# Substitutions in a minibinder against a Nitriliruptoria NYN domain-containing protein

A helical methionine stands out in the site considered here, where it meets side chains from two helices of a 73-residue minibinder. The target is an NYN domain-containing protein from Nitriliruptoria, and the sequence shown may represent a single domain of it.

Target sequence: MIQILVDADNVTAARLRAFLRAVPFDEVEMVVAGSPAAVAGATWPIGAVIHEVTGWQQADLALAAAYRPGTQPLVVVSGDGDFSMLAATHGGPVLVVSDRPSSRLRAAGTVVDPVVDGPDAVRHWFDAVLDSTME

Starting binder sequence: QNRRFSDDDLRDLLDMFARKASDETYRQMAAVVREVGSARTADSIMEALRRKGLKSVMVLFQVWLAHFRAANQ

The predicted pose of the binder on its target:
């Protein structure tokens, strides 16, 4: 199962919706954290774990607490540098979904902006990592 | 599990921060490790970080803790 961590306050609703159109929902475990307004800006798949939080950096804390290390593919939907160590120490492939990733986060994985690069760039990454699980 | 971290565990924690975090973040984590002393559990470290308002450091500590727990299963 692909692990997806969504920082809903960090990425615009348009980017979230573009990303979500490319997600293979039966292959993912998704955790979403953010303000009620940010969470309401998108429709999440059935089974997504949603943490409505308020206050500075509370979404980052919720997502870090939910993070599970391993070799499974990881998607981080955020550009926030606080995720840089999480991404850099993960044992599997990493996708970063952001229009403005921090430099350390950019170095830790493949970066896609689902608006600028299109949802096909996201879908292609998912296809590649699901195909490689046959090894 | 809320058992006390060994000296080797805390060395591993600080080594990760030294390699992966900013100098300021490393210094903040190191100061908290010194402050909690023998009460060196996940809960005591998180509480000390919370009291100091060091939320970014808390995020990074949670990442280390996730790896620590996975390695000790």
């Amino acid at each position: 199962m692909i692990q997806i961590l969504v920082d809903a306050d960090n990425v615009t609703a348009a980017r979230l919706r573009a990303f979500l159109r490319a997600v293979p929902f039966d292959e993912v475990e998704m955790v979403v954290a953010g303000s009620p307004a940010a969470v309401a800006g998108a429709t999440w798949p059935i089974g997504a774990v949603i943490h409505e939080v308020t206050g500075w950096q509370q979404a980052d804390l919720a997502l870090a607490a939910a993070y599970r290390p391993g070799t499974q593919p990881l998607v981080v939907v955020s550009g926030d540098g606080d995720f840089s160590m999480l991404a850099a120490t993960h044992g599997g492939p990493v996708l970063v979904v952001s229009d403005r990733p921090s430099s350390r986060l950019r170095a830790a994985g493949t970066v896609v902006d689902p608006v600028v690069d299109g949802p096909d760039a996201v879908r292609h990454w998912f296809d590649a990592v699901l195909d490689s699980t046959m090894e | 599990q809320n058992r006390r971290f060994s000296d080797d565990d805390l060395r591993d924690l600080l080594d990760m921060f030294a390699r992966k975090a900013s100098d300021e973040t490393y210094r903040q984590m190191a100061a908290v490790v010194r402050e909690v002393g023998s009460a060196r559990t996940a809960d005591s470290i998180m509480e000390a970080l919370r009291r100091k308002g060091l939320k970014s450091v808390m995020v990074l500590f949670q990442v280390w803790l996730a790896h620590f727990r996975a390695a000790n299963q």

All structures and outcomes are computed rather than measured, with each effect obtained by comparing predicted interfaces.

In the starting complex, binder helix 4 runs along the target from Trp56 and Gln57, past Leu61, to Pro69 and Thr89. The methionine, target Met85, touches both this helix and binder helix 1. Each round makes one substitution in the parent sequence, meaning the best binder up to that point, and is judged against it.

## Round 1: Met16→Phe

Met16→Phe, in binder helix 1, is predicted to be neutral. The methionine rests against target Met85, whereas the phenylalanine lies against target Thr89, which binder Lys20 now also reaches. One packing arrangement appears to be exchanged for another of similar value, and the parent sequence keeps Met16.

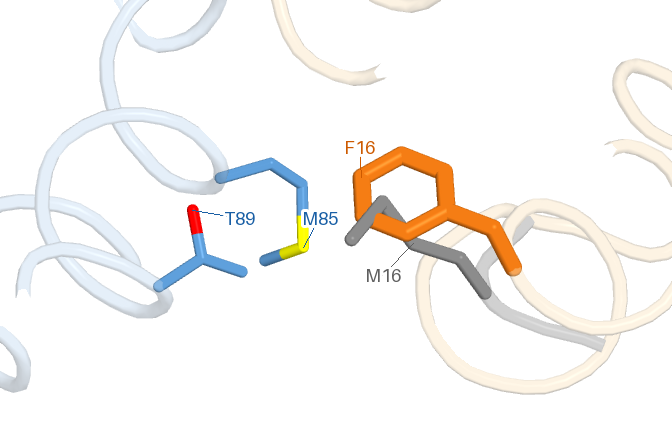
Met16→Phe, with the old side chain in gray, the new one in orange, and target Met85 and Thr89 in blue. These views use one predicted model apiece and draw its polar contacts as dashes; the description keeps to bonds found in a majority of the models.

## Round 2: Met58→Leu

In binder helix 4, Met58→Leu is expected to reduce affinity. Met58 lies against target Leu61, but the leucine variant cannot be placed reliably on the target. A shorter, branched side chain may fit less readily than a flexible one, although there are no dependable contacts to confirm this. Met58 stays.

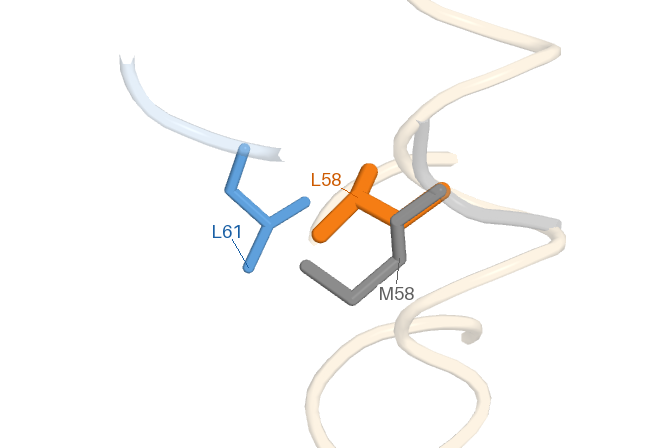
Met58→Leu beside target Leu61.

## Round 3: Val63→Phe

A deleterious effect is predicted for Val63→Phe in binder helix 4. The valine sits against target Met85 and Leu86, and with phenylalanine the binding geometry becomes uncertain. The ring is plausibly too large for this hydrophobic patch, and the substitution is dropped.

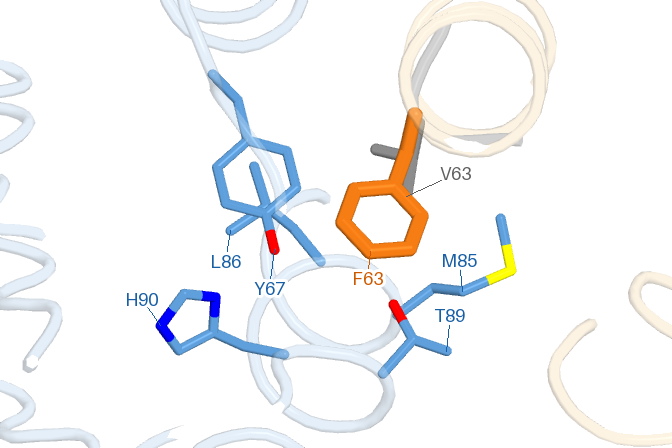
Val63→Phe, with the variant laid onto the earlier design's pose, among target Tyr67, Met85, Leu86, Thr89 and His90.

## Round 4: Lys20→Tyr

Lys20→Tyr, in binder helix 1, is expected to enhance affinity greatly. The lysine touches target Met85 and forms a backbone hydrogen bond with target Arg104. Tyrosine gives up that bond but spreads across target Met85, Ala88 and Thr89. A broad ring probably covers this uncharged helical surface better than a flexible chain does, and removing a positive charge near Arg104 may also help. The variant becomes the parent sequence.

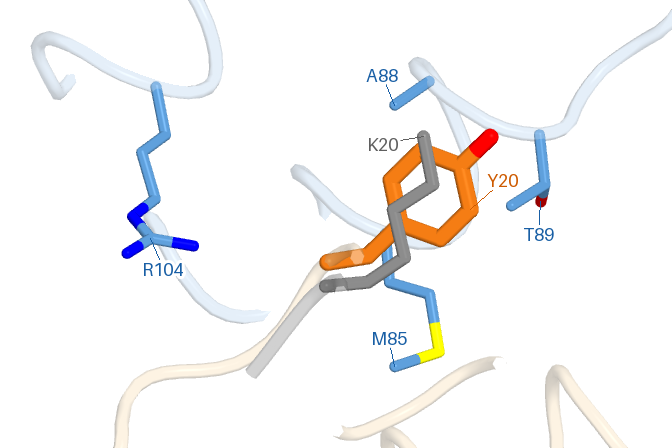
Lys20→Tyr with target Met85, Ala88, Thr89 and Arg104.

## Round 5: Met16→Phe alongside Tyr20

With Tyr20 now in the binder, Met16→Phe is predicted to be strongly harmful. Residue 16 again shifts from target Met85 to Thr89. This time binder Tyr20 loses target Ala88 and binder Val63 loses target Met85, although binder Gln62 gains a hydrogen bond to the backbone of target Ala65.

Positions 16 and 20 lie about one helical turn apart, so two rings may compete for the same surface. That would explain why a substitution that is neutral beside lysine is costly beside tyrosine. Met16 is retained.

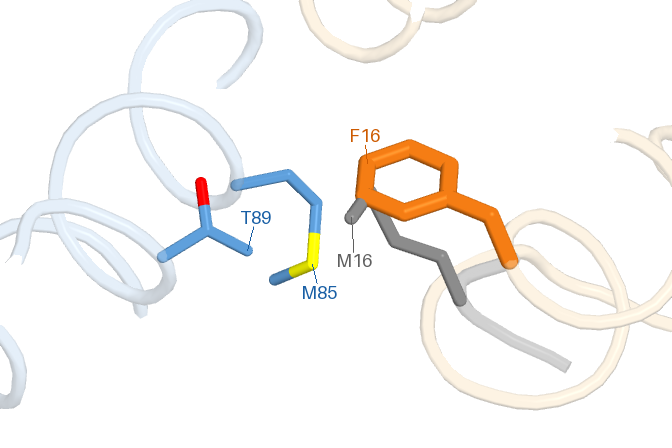
Met16→Phe in the Tyr20 binder, with target Met85 and Thr89.

## Round 6: Leu60→Val

The prediction for Leu60→Val, in binder helix 4, is severely deleterious. Both side chains touch target Met85, and binder Lys55 adds a contact with target Leu61, so the contacts do not explain the loss. Valine branches at its β-carbon, close to the backbone, which may suit this helical position poorly. The parent sequence is unchanged.

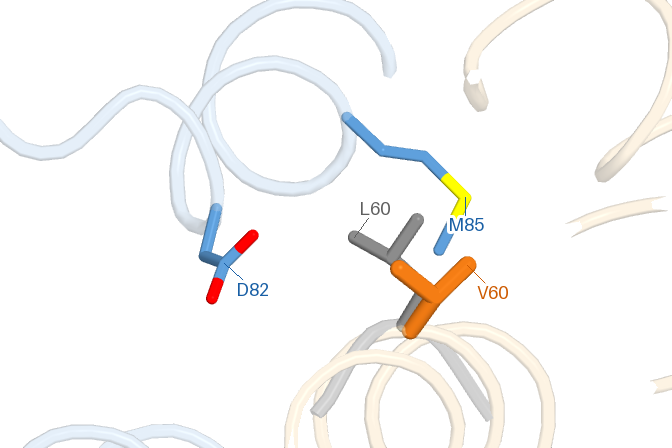
Leu60→Val near target Asp82 and Met85.

## Round 7: Val63→Ile

Val63→Ile is predicted to be harmful. Isoleucine meets the same target residues as valine, Met85 and Leu86, so its extra carbon brings no new partner. Together with the phenylalanine result, this suggests that there is little spare room beneath this part of helix 4. The binder keeps Val63.

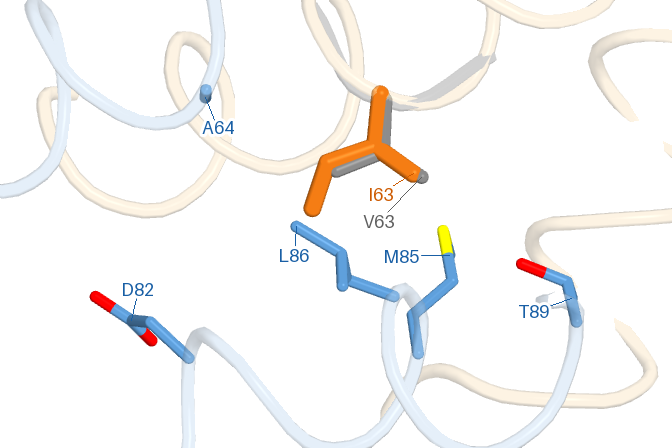
Val63→Ile among target Ala64, Asp82, Met85, Leu86 and Thr89.

## Round 8: Val59→Tyr

A large reduction in affinity is expected from Val59→Tyr in binder helix 4. The valine nestles against target Asp60, Leu61 and Asp82, while the tyrosine variant has no well-defined placement. Despite the polar neighbors, the space probably calls for a compact side chain, and a phenol ring could hold the helix away from the target. The substitution is not carried forward.

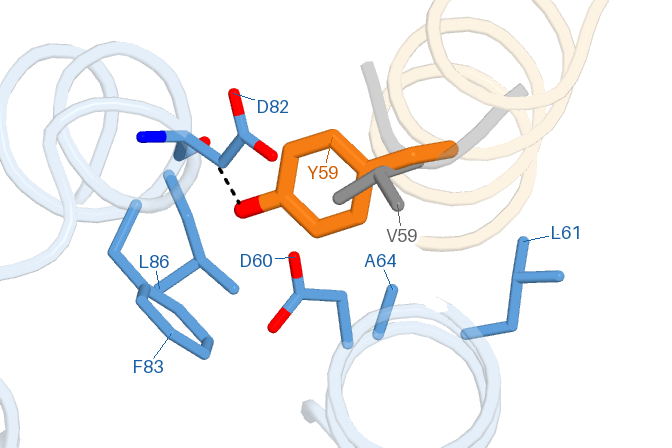
Val59→Tyr with target Asp60, Leu61, Ala64, Asp82, Phe83 and Leu86.

## Round 9: Ser22→Pro

Ser22→Pro, in the loop after binder helix 1, is predicted to be beneficial. Serine and proline each only graze target Arg104, and the new contact appears elsewhere, between binder Leu60 and target Asp82. The benefit may therefore be indirect: proline restricts the backbone and could steady the loop that follows Tyr20. Pro22 joins the parent sequence.

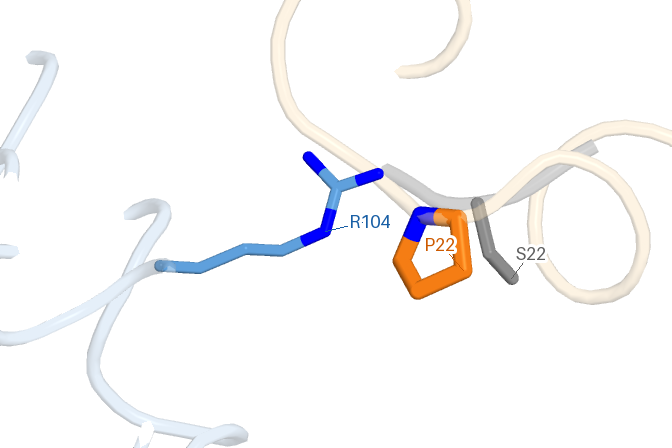
Ser22→Pro next to target Arg104.

## Round 10: Phe17→Tyr

Phe17→Tyr, in binder helix 1, is expected to reduce affinity sharply. Phenylalanine leans on target Met85, but tyrosine makes no consistent contact with the target. Binder Leu60 also parts from target Asp82, while binder Tyr20 gains a backbone hydrogen bond with target Arg104. The added hydroxyl may be hard to accommodate in a snug, nonpolar space. Phe17 remains in place.

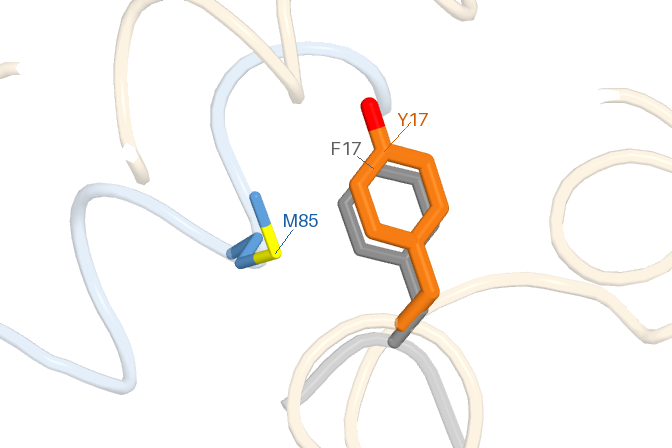
Phe17→Tyr beside target Met85.

## Round 11: Leu60→Ala

A helpful effect is predicted for Leu60→Ala. Leucine touches target Asp82 and Met85, whereas alanine keeps only Met85, and a backbone hydrogen bond between binder Ser56 and target Gln57 disappears. These losses do not account for the gain. Alanine is small and favors helices, so it may let helix 4 settle comfortably without the β-branching that valine introduces. Ala60 is carried forward with Tyr20 and Pro22.

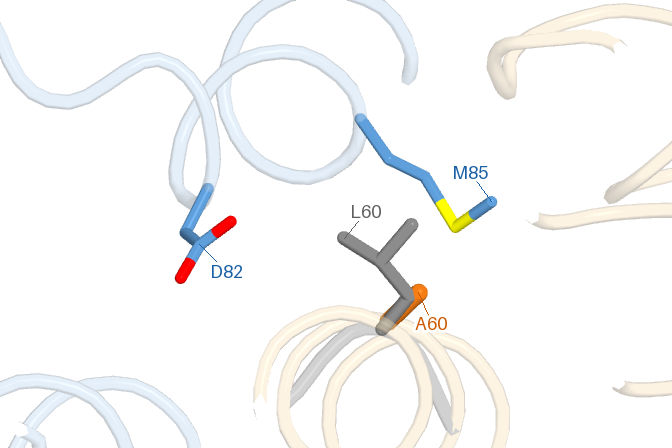
Leu60→Ala near target Asp82 and Met85.

## Round 12: Met16→Trp

Met16→Trp is predicted to be deleterious. In the current parent sequence, Met16 reaches both target Met85 and Thr89, as does the tryptophan. Around it, however, binder Phe17 and Val63 lose Met85, and binder Tyr20 loses target Ala88. Binder Ala21 gains a contact with Met85, and binder Lys55 forms salt bridges with target Asp60 and Asp80, but these apparently fail to compensate. As in round 5, a ring next to Tyr20 seems to disturb the surrounding packing, and Met16 is kept.

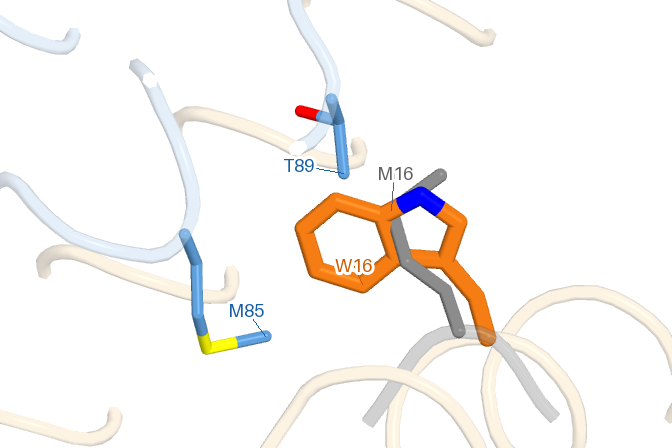
Met16→Trp with target Met85 and Thr89.

## Round 13: Gln62→His

Little change in affinity is expected from Gln62→His in binder helix 4. Either side chain lies across target Ala64 and Ala65, although binder Ala70 loses touch with target Pro69 in the variant. The alanines offer no side-chain hydrogen bonds, which may be why they do not discriminate between these polar residues. The parent sequence retains Gln62.

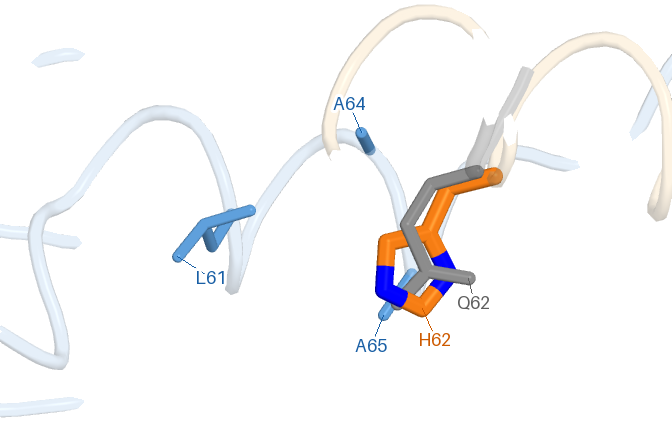
Gln62→His with target Leu61, Ala64 and Ala65.

## Round 14: Phe17→Trp

Phe17→Trp is predicted to be very harmful. Tryptophan preserves the contact with target Met85, and the only contact lost is between binder Ala70 and target Pro69. That loss also occurs in the neutral round 13, so it is a poor explanation. Since tyrosine fares badly too, position 17 may not accept a ring that is larger or more polar than phenylalanine's. The variant is set aside.

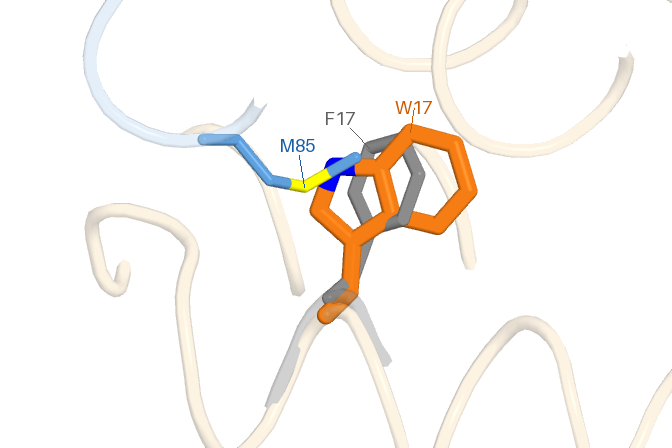
Phe17→Trp beside target Met85.

## Round 15: Met16→Ile

Met16→Ile is predicted to be harmless, though it brings no advantage. Isoleucine holds on to target Met85 but not Thr89, and binder Ala70 separates from target Pro69. Unlike phenylalanine or tryptophan, it leaves the contacts of binder Tyr20 and Val63 intact, which suggests that a medium-sized aliphatic residue is sufficient here. Met16 stays in the parent sequence.

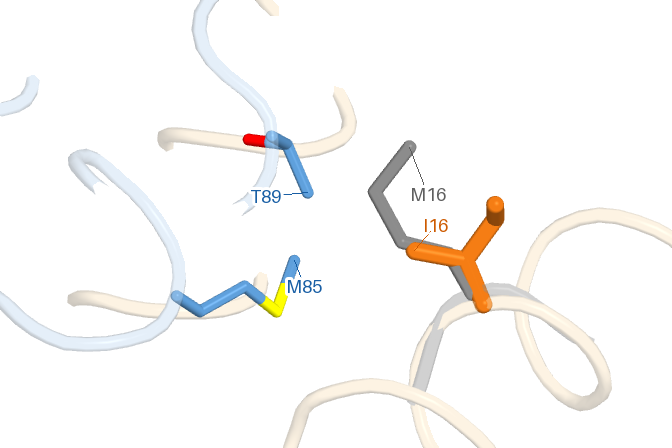
Met16→Ile with target Met85 and Thr89.

## Round 16: Met58→Gln

The predicted effect of Met58→Gln is neutral. Glutamine lies against target Leu61 just as methionine does. Given the result for leucine in an earlier parent sequence, reach and flexibility may matter more here than hydrophobicity. The substitution is not adopted.

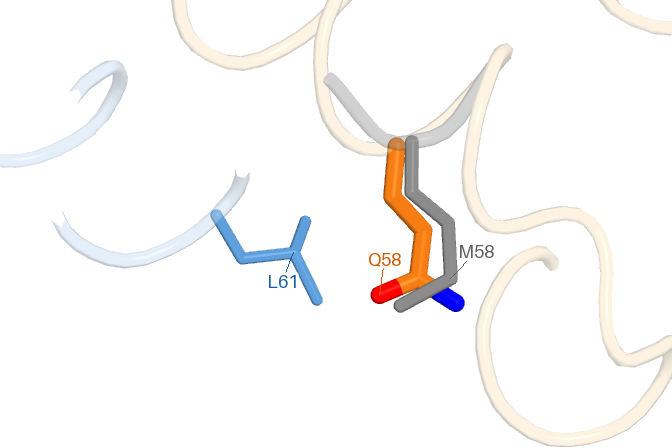
Met58→Gln beside target Leu61.

## Round 17: Val63→Ser

Affinity is expected to fall with Val63→Ser. Serine still touches target Leu86 but no longer reaches Met85, and binder Ala70 loses target Pro69. A small polar group probably leaves this hydrophobic patch underfilled, whereas isoleucine and phenylalanine may overfill it. Val63 is retained.

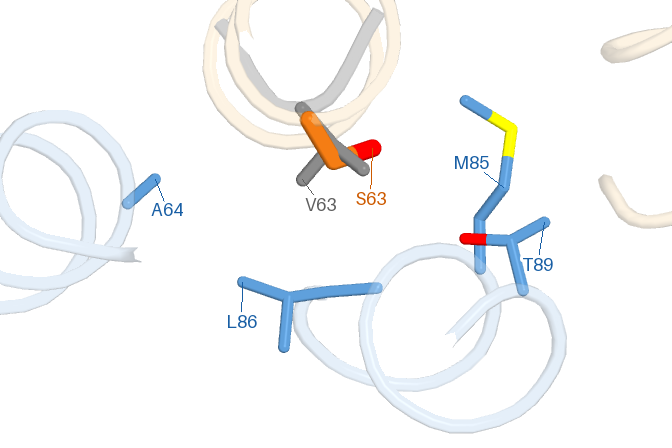
Val63→Ser among target Ala64, Met85, Leu86 and Thr89.

## The design with Lys20→Tyr, Ser22→Pro and Leu60→Ala

The best design overall is the parent sequence established in round 11. It is predicted to be far better than the starting binder, and its interface is modelled with confidence.

Final binder sequence: QNRRFSDDDLRDLLDMFARYAPDETYRQMAAVVREVGSARTADSIMEALRRKGLKSVMVAFQVWLAHFRAANQ

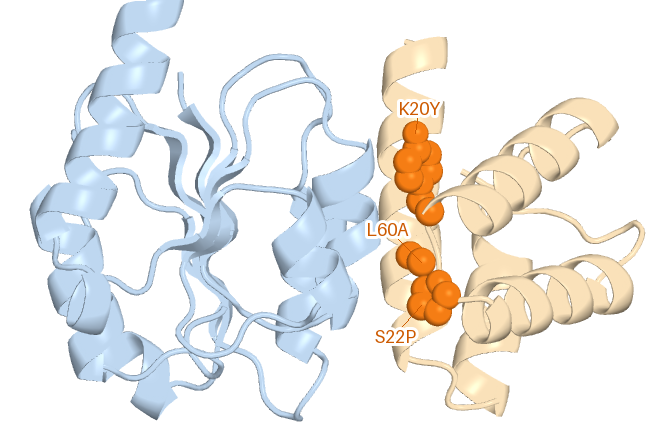
The whole final complex, with the target in pale blue, the binder in pale orange, and the substituted side chains Tyr20, Pro22 and Ala60 as orange spheres.

## What the target asks of a binder

The predictions favor a close, largely nonpolar enclosure of target Met85, formed by binder Met16, Phe17, Tyr20, Ala60 and Val63. The largest gain comes from tyrosine at position 20, which extends the packing to target Ala88 and Thr89. Beside it, position 16 suits methionine or isoleucine, and position 17 prefers phenylalanine. Proline is favored at loop position 22, which rests against target Arg104 in the final model.

Along binder helix 4, the predictions favor compact side chains: valine at 59, alanine at 60 and valine at 63. Position 58 accepts a long, flexible methionine or glutamine, and position 62 accepts glutamine or histidine. Hydrogen bonds from binder Ser56 to target Asp82 and from binder His67 to target Thr89 flank this core, although no round tests them directly.

The substitutions to avoid, by these predictions, are aromatic residues at 59 or 63, a ring at 16 alongside Tyr20, and larger or more polar rings at 17. Leucine at 58, valine at 60, and isoleucine or serine at 63 are also disfavored. At this site, a side chain that fits its space and preserves its neighbors' packing appears to matter more than added bulk.